Designing a minibinder against an HK97 gp10 family phage protein

The target, an HK97 gp10 family phage protein: MDTEGEFAPATAAAARERYAALGSTAQVVVREVAKAMAMDADEYDRRVTNGVIETARDALFASLLEVRVGSRTEYESWLAEEGYDETAVEEVGSEHVGNVVWHAAPTGAVVAATFQDERRAAVGTLRRQAFGRVYRDLVAGSGDDDEADADGGDDADSGPDER

The starting binder: MELSEILEILEELADFVIDNKPKNPESQYSQVVFLMEFFKKLLKDLPKKLSKKEKERVKSYYNRINSEFSDEYSSYFKEILNN

Folding the sequences together gives this model.
């Protein structure tokens, strides 16, 4: 069982803090790509919107997430040792595929996916899934003060819907 | 920054937009157009620097974007491929 990545936030607040800190890095990455592709200032102003920077920021955040990679046996043993049951797990892929990549989220959920051979692609896909399923709503408004919600989402009367 | 690294970044952004579609339609449009303009530059301005395999990957992303998003992007995508 292997572990990849730098970031396993223990709380929603830690996730929001890290997400907020990535804004300038996202701008730099997009600018460097635009420069390398010889995009002039007029093209840059037309094409590099706030949405583009936000997507780069989201992708950077996802790329930092700590993920575990192992066999199905290792994965199931890890779930049992850590005390997760099936209700905490959001798994994509075939049960008969022998390799699993997974992320333990600060919500108490485990996001998992199966893969055959392409570990690097599987890690990237799992990180994007974790972002969409867990972090998108957790970090919503962290980078824009005008759109921040009081408790981090559109979830006005939420008890936790288990997510 | 090397061309292969640029391509990897663009592919990661494209994968992200496909897997996590922007909720705001205007934001979705701008992100899709941004990505397609860069893939267009790779195929029209830098095609000799791309391997055969890399060219097929770029074309594959155009097809995936076309299938995941609205018909107005499909017209734009078709124009890029016909040049």
């Amino acid at each position: 069982m292997d572990t990849e990545g730098e970031f396993a936030p223990a709380t929603a607040a830690a996730a929001r803090e890290r997400y907020a800190a990535l804004g300038s890095t996202a701008q730099v990455v997009v600018r460097e790509v635009a420069k390398a592709m010889a995009m002039d200032a007029d093209e840059y102003d037309r094409r590099v919107t706030n949405g583009v920077i936000e997507t780069a920021r989201d992708a950077l955040f996802a790329s930092l997430l700590e993920v575990r990679v192992g066999s199905r046996t290792e994965y199931e043993s890890w779930l049992a040792e850590e005390g997760y049951d099936e209700t905490a797990v959001e798994e994509v892929g075939s049960e008969h595929v022998g390799n699993v990549v997974w992320h333990a989220a600060p919500t108490g959920a485990v996001v998992a996916a199966t893969f055959q051979d392409e570990r690097r692609a599987a890690v990237g896909t799992l990180r994007r899934q974790a972002f969409g399923r867990v972090y998108r709503d957790l970090v919503a408004g962290s980078g824009d003060d005008d759109e921040a919600d009081a408790d981090g989402g559109d979830d006005a009367d939420s008890g936790p819907d288990e997510r | 920054m090397e061309l292969s690294e640029i391509l990897e970044i663009l592919e990661e952004l494209a994968d992200f937009v496909i897997d996590n579609k922007p909720k705001n339609p205007e934001s979705q449009y701008s992100q899709v157009v941004f990505l397609m303009e860069f893939f267009k530059k790779l195929l029209k301005d830098l095609p000799k620097k791309l391997s055969k395999k890399e060219k097929e990957r770029v074309k594959s992303y155009y097809n995936r974007i076309n299938s995941e998003f609205s018909d107005e992007y499909s017209s734009y995508f078709k124009e890029i491929l016909n040049n």

All structures and binding effects described here are computed predictions, and none has been measured.

1. What is the predicted binding outcome of F16H/L46F? An improvement. In the binder's first helix, H16 lies against the target's D58, A59, R128 and F131, just as phenylalanine did. In the second helix, F46 takes over leucine's contact with target M37. Histidine may suit a partly charged patch, and an aromatic ring can sit well against methionine, but the unchanged contacts cannot tell us which swap helps. This candidate becomes the parent, the design on which further swaps are made.

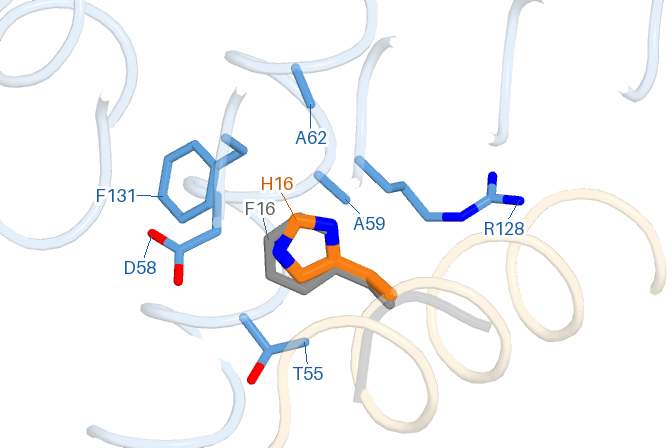
F16H beside target D58, A59, R128 and F131, with the old side chain in gray, the new one in orange and target residues in blue. Only one of the repeated predictions is pictured each time, with dashes for its possible hydrogen bonds; the discussion ignores those that don't recur across predictions.

2. What verdict would you give I6T/P22V for binding the target? Strongly unfavourable; predicted binding falls a long way. In the first helix, T6 keeps isoleucine's contacts with target A36 and M37 and adds V33, but brings a hydroxyl into these nonpolar surroundings. In the loop, V22 loses proline's faint touch on target R136. Binder K23 also loses its salt bridge to target D137, and binder Q31 its hydrogen bond to target G51. Either buried polarity or a loosened loop could be responsible. The parent stays.

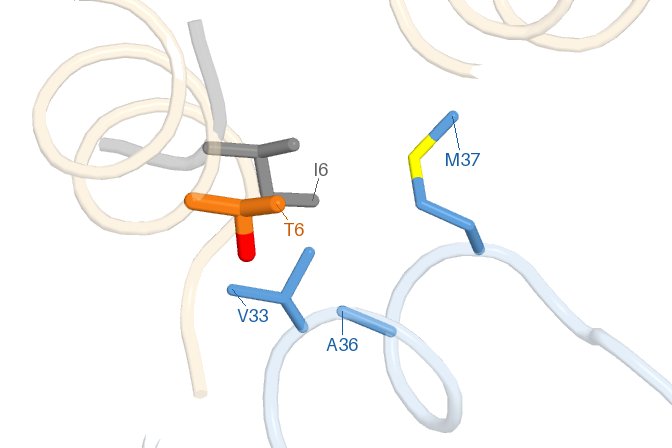
I6T beside target V33, A36 and M37.

3. Is D19F/K41R predicted to be a stronger or weaker binder than the parent? Neither; it is about on par. In the first helix, F19 trades aspartate's salt bridge with target R128 for contact with T125, R128 and Q129, while binder H16 loses touch with R128. In the second helix, R41 keeps lysine's contact with target M37 and salt bridge to E43, adding a hydrogen bond to the M37 backbone. Gains and losses may cancel, and neither swap is kept.

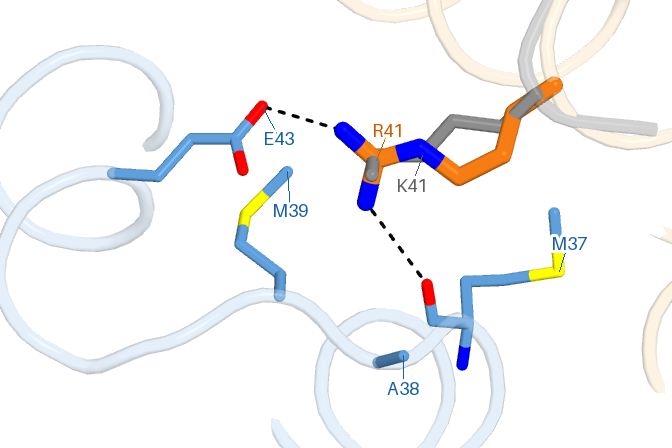
K41R beside target M37, A38, M39 and E43.

4. Would I6V be preferred over the parent for engaging the target? Yes, it is predicted to bind better. Valine gives up isoleucine's contact with target A36 but holds on to M37, and binder M1 now reaches target V33. A smaller side chain may let the start of the helix settle more comfortably. Valine has nearly the shape of the threonine in candidate 2, which suggests this site prefers a nonpolar group, although P22V clouds that comparison. I6V joins the parent.

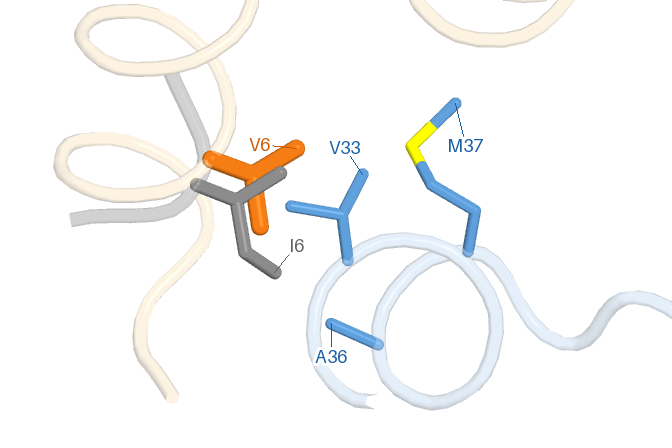
I6V beside target V33, A36 and M37.

5. How does predicted binding shift, if at all, with E26D/F46Y/E79N? It doesn't shift appreciably. Binder positions 26 and 79, in the second and third helices, have no steady contact with the target before or after. Y46 rests against target M37 as phenylalanine did, so the ring seems to do the same job with a hydroxyl attached. The parent is unchanged.

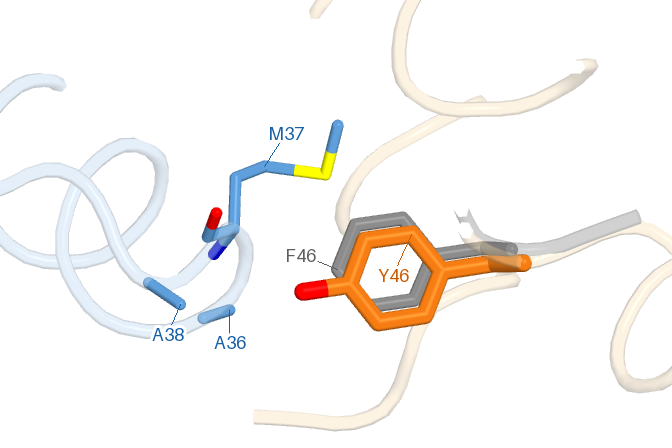
F46Y beside target A36, M37 and A38.

6. What does I9S/F38Y do to predicted binding? It causes a large reduction. Binder I9, in the first helix, sat against target V29 and V33, which the small, polar serine only grazes. In the second helix, Y38 keeps phenylalanine's contacts with target V33, M37 and M39 but loses A34. Binder L10 picks up target V33, while binder F34 loses target V48. Both swaps add polarity to a hydrophobic patch, a plausible cause of the drop, and both are discarded.

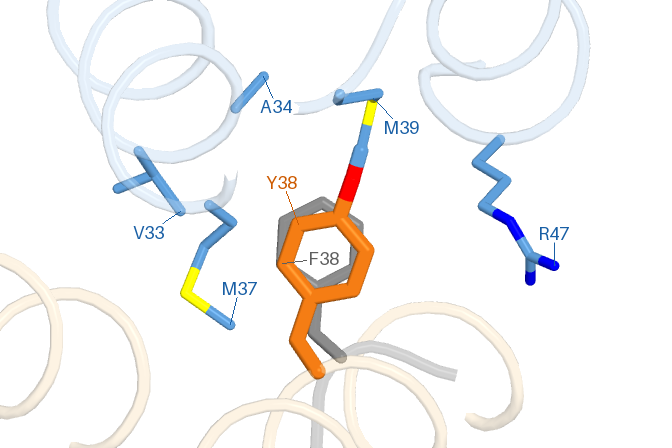
F38Y beside target V33, A34, M37, M39 and R47.

7. How would you judge L3E/L42V for binding the target? Unfavourable; predicted binding goes down. Near the start of the first helix, L3 brushed target A36, whereas glutamate makes no lasting contact. V42, in the second helix, still meets target M37, but valine is shorter than leucine and less suited to a helix. Binder K41 gains a salt bridge to target E43, which apparently cannot make up for thinner hydrophobic cover. The parent stands.

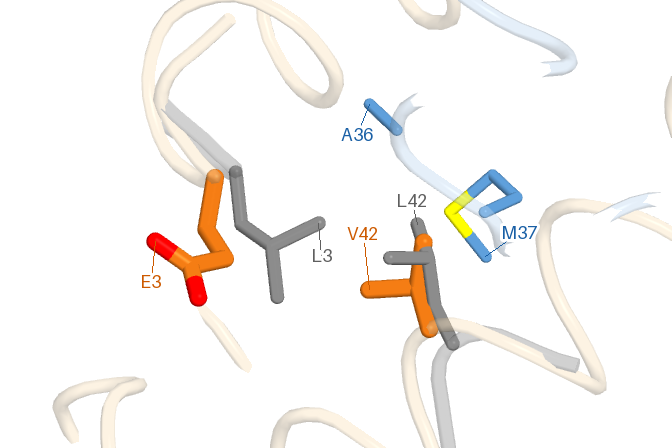
L42V and L3E beside target A36 and M37.

8. Should we expect K23E/E37S to bind more strongly or more weakly than the parent? Neither; the two come out about level. The binder's loop residue K23 sat near the like-charged target R136. Glutamate removes that repulsion but finds no steady partner, and binder K21 loses its backbone hydrogen bond to R136. In the second helix, S37 still touches target R47, without glutamate's salt bridge. These charges may matter little, or their effects may offset each other. Neither swap is carried forward.

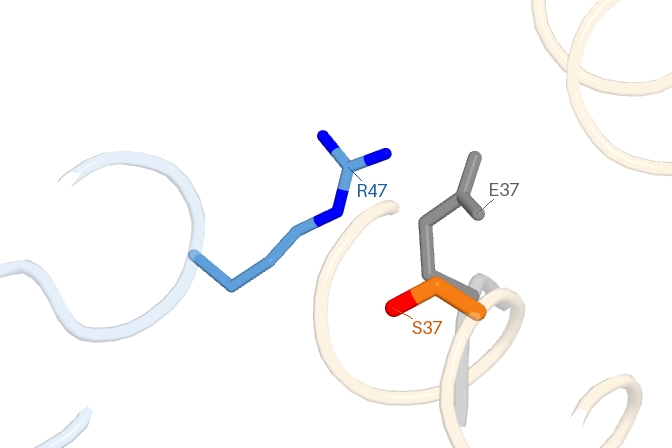
E37S beside target R47.

9. Would K21P/Y76E be preferred over the parent? No; neither design is predicted to bind better. Loop position 21 hydrogen-bonds to target R136 through the binder's backbone, and proline preserves that bond, as its carbonyl can still act as an acceptor. Position 76, in the third helix, makes no steady target contact as either tyrosine or glutamate. The parent is retained.

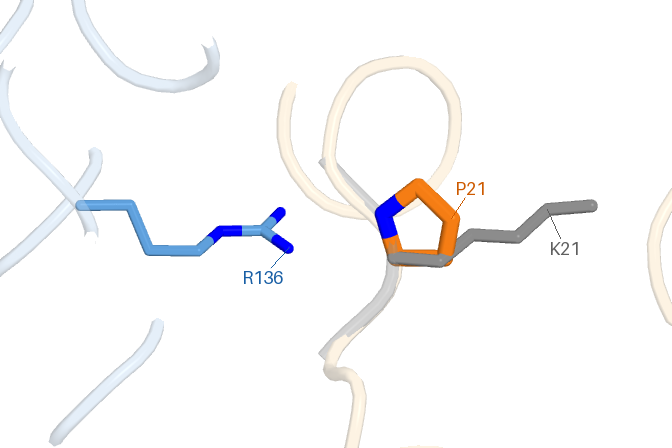
K21P beside target R136.

10. Which way does predicted binding move, if at all, with L13S/P25W/E26L? Sharply downward, and the binder can no longer be placed on the target with confidence. In the parent, L13 of the first helix lies against target T55 and A56, while P25 and E26, at the start of the second helix, have no steady target contact. Serine removes hydrophobic bulk, and the other swaps could disturb the turn into that helix. Without a reliable structure, the cause stays open. All three are dropped.

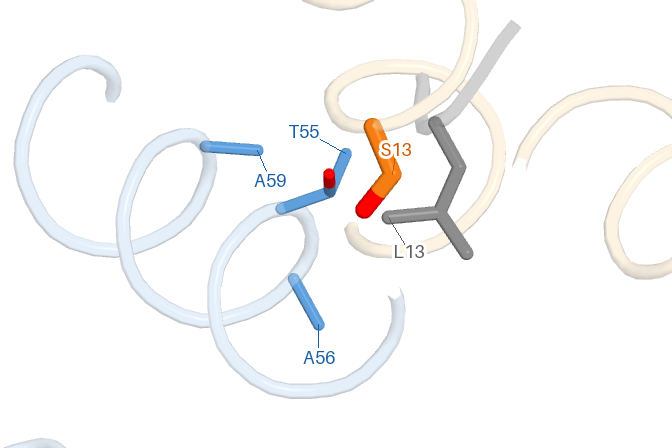
L13S beside target T55, A56 and A59.

11. What is the expected binding outcome of S30I/F38Y/E79Y? No meaningful shift. In the second helix, I30 loses serine's hydrogen bond to target T49 and only skims G51, and binder Q31 lets go of G51. Y38 again loses target A34, but now reaches R47 and V52 and hydrogen-bonds to the R47 backbone. Y79 makes no steady target contact. Tyrosine can evidently be accommodated at position 38, which casts suspicion on I9S in candidate 6 without isolating it. The parent stays.

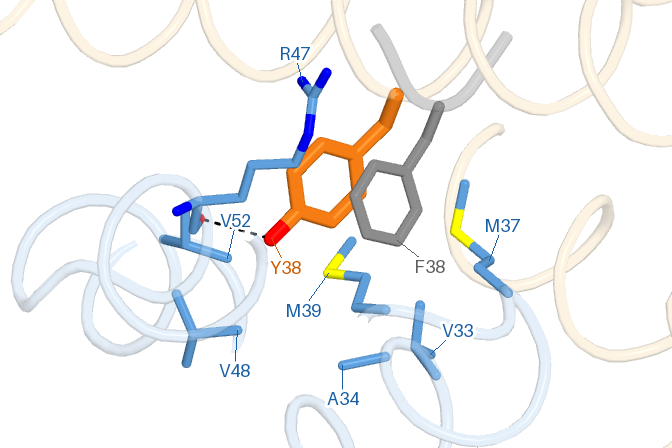
F38Y beside target V33, A34, M37, M39, R47, V48 and V52.

12. What verdict does M1R/E26I earn for binding the target? Unfavourable; binding is predicted to fall. At the binder's N-terminus, methionine touched target E32 and V33. Arginine forms a salt bridge with E32 but loses V33, which binder L10 now contacts. An exposed salt bridge may be a poor trade for a nonpolar contact. However, I26 could also contribute: although it makes no steady target contact, it might unsettle the start of the second helix. Neither swap is kept.

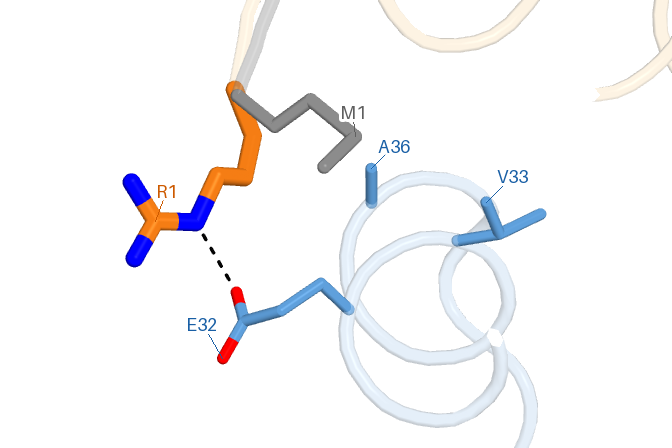
M1R beside target E32, V33 and A36.

13. Is L3I/L13S/Y76Q a stronger or weaker binder than the parent? It is predicted to be about equal. Binder I3 brushes target A36 as leucine did, and Q76 has no steady target contact. S13 loses target A56 and only grazes T55, while binder F34 loses target V30 and V48. The contacts do not explain why these losses cost so little. Still, L13S is tolerated here, so the collapse of candidate 10 probably involves its other swaps. The parent is unchanged.

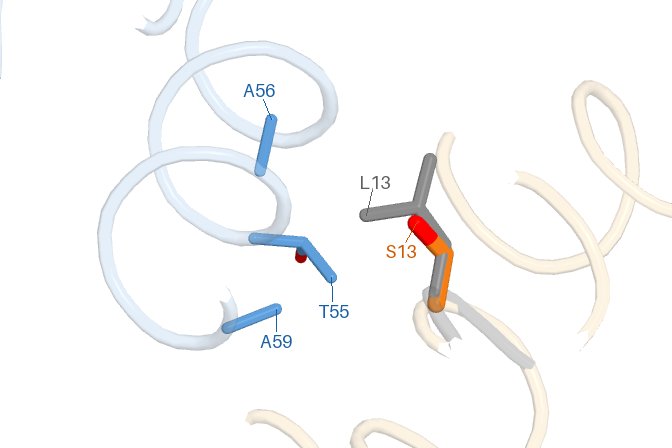
L13S beside target T55, A56 and A59.

14. Would V33D be chosen over the parent for engaging the target? No; the prediction favors neither. Binder V33, in the second helix, leaned on target R47, and aspartate turns that contact into a salt bridge. Meanwhile, binder E37 ends up near the like-charged target E43. That repulsion, along with the cost of stripping water from charged groups, may cancel the gain. Valine stays.

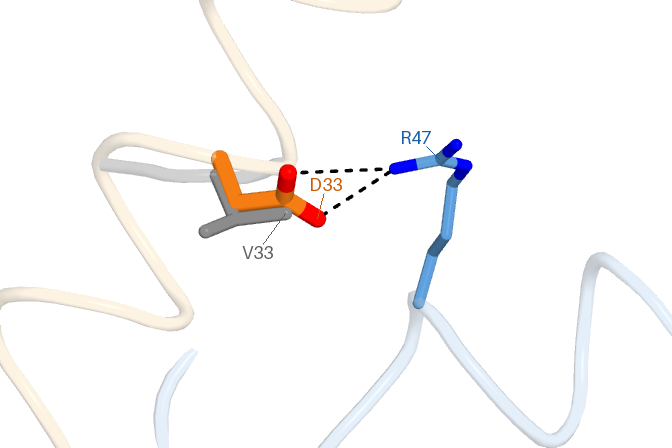
V33D beside target R47.

15. How is binding predicted to shift, if at all, with L3Y/E12L/Q31I? It shifts upward. Where leucine only brushed target A36, Y3 rests against it and hydrogen-bonds to its backbone. Also in the first helix, L12 meets target A59, where glutamate had no steady contact. In the second helix, I31 gives up glutamine's contact and hydrogen bond with target G51 but keeps V52 and T55. Broader nonpolar coverage probably helps, though no single swap can take the credit. All three are carried forward.

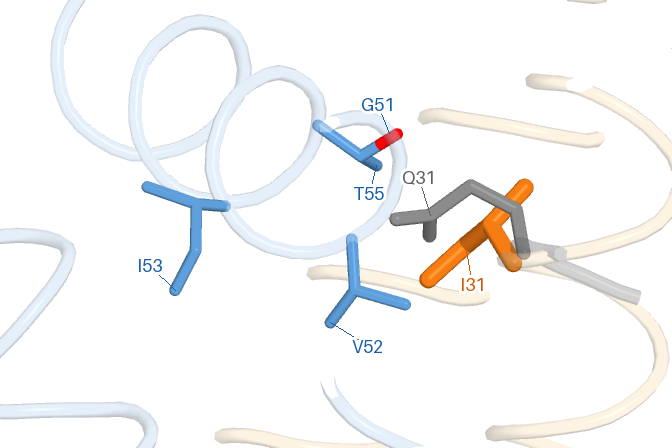
Q31I beside target G51, V52, I53 and T55.

The best design overall is candidate 15, which carries L3Y/I6V/E12L/F16H/Q31I/L46F. It is predicted to bind far better than the starting binder, and its modelled interface is confident.

Its sequence: MEYSEVLEILELLADHVIDNKPKNPESQYSIVVFLMEFFKKLLKDFPKKLSKKEKERVKSYYNRINSEFSDEYSSYFKEILNN

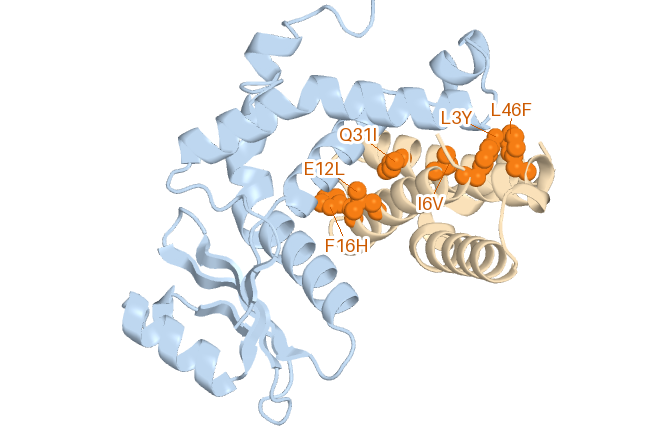
The final complex, with the target in pale blue, the binder in pale orange and side chains that differ from the start as orange spheres.

The predictions favor a binder whose first two helices cover the target's nonpolar surface. Around target V29, V33, A36 and M37, that means M1, a compact valine at position 6, I9, an aromatic ring at 38 and bulky hydrophobic residues at 42 and 46, with Y3 reaching the A36 backbone. Along target V52, T55, A56 and A59, the favored design places L12, L13, I31 and F34, although position 13 can tolerate serine. Binder H16 meets the mixed patch of target D58, A59 and F131. Of the retained swaps, only I6V was tested alone; the others are supported as groups.

Polar contacts line the edges: binder D19 with target R128, the binder's loop at positions 20 and 21 with target R136, and binder S30 with target T49. Candidates that add or remove salt bridges there or at target R47 show little predicted change, and swaps in the third helix show no clear benefit. The predictions argue against polar or charged replacements at binder positions 1, 3, 6 and 9, shortening L42, and replacing the prolines at 22 and 25, though each of these warnings comes from a candidate with several swaps.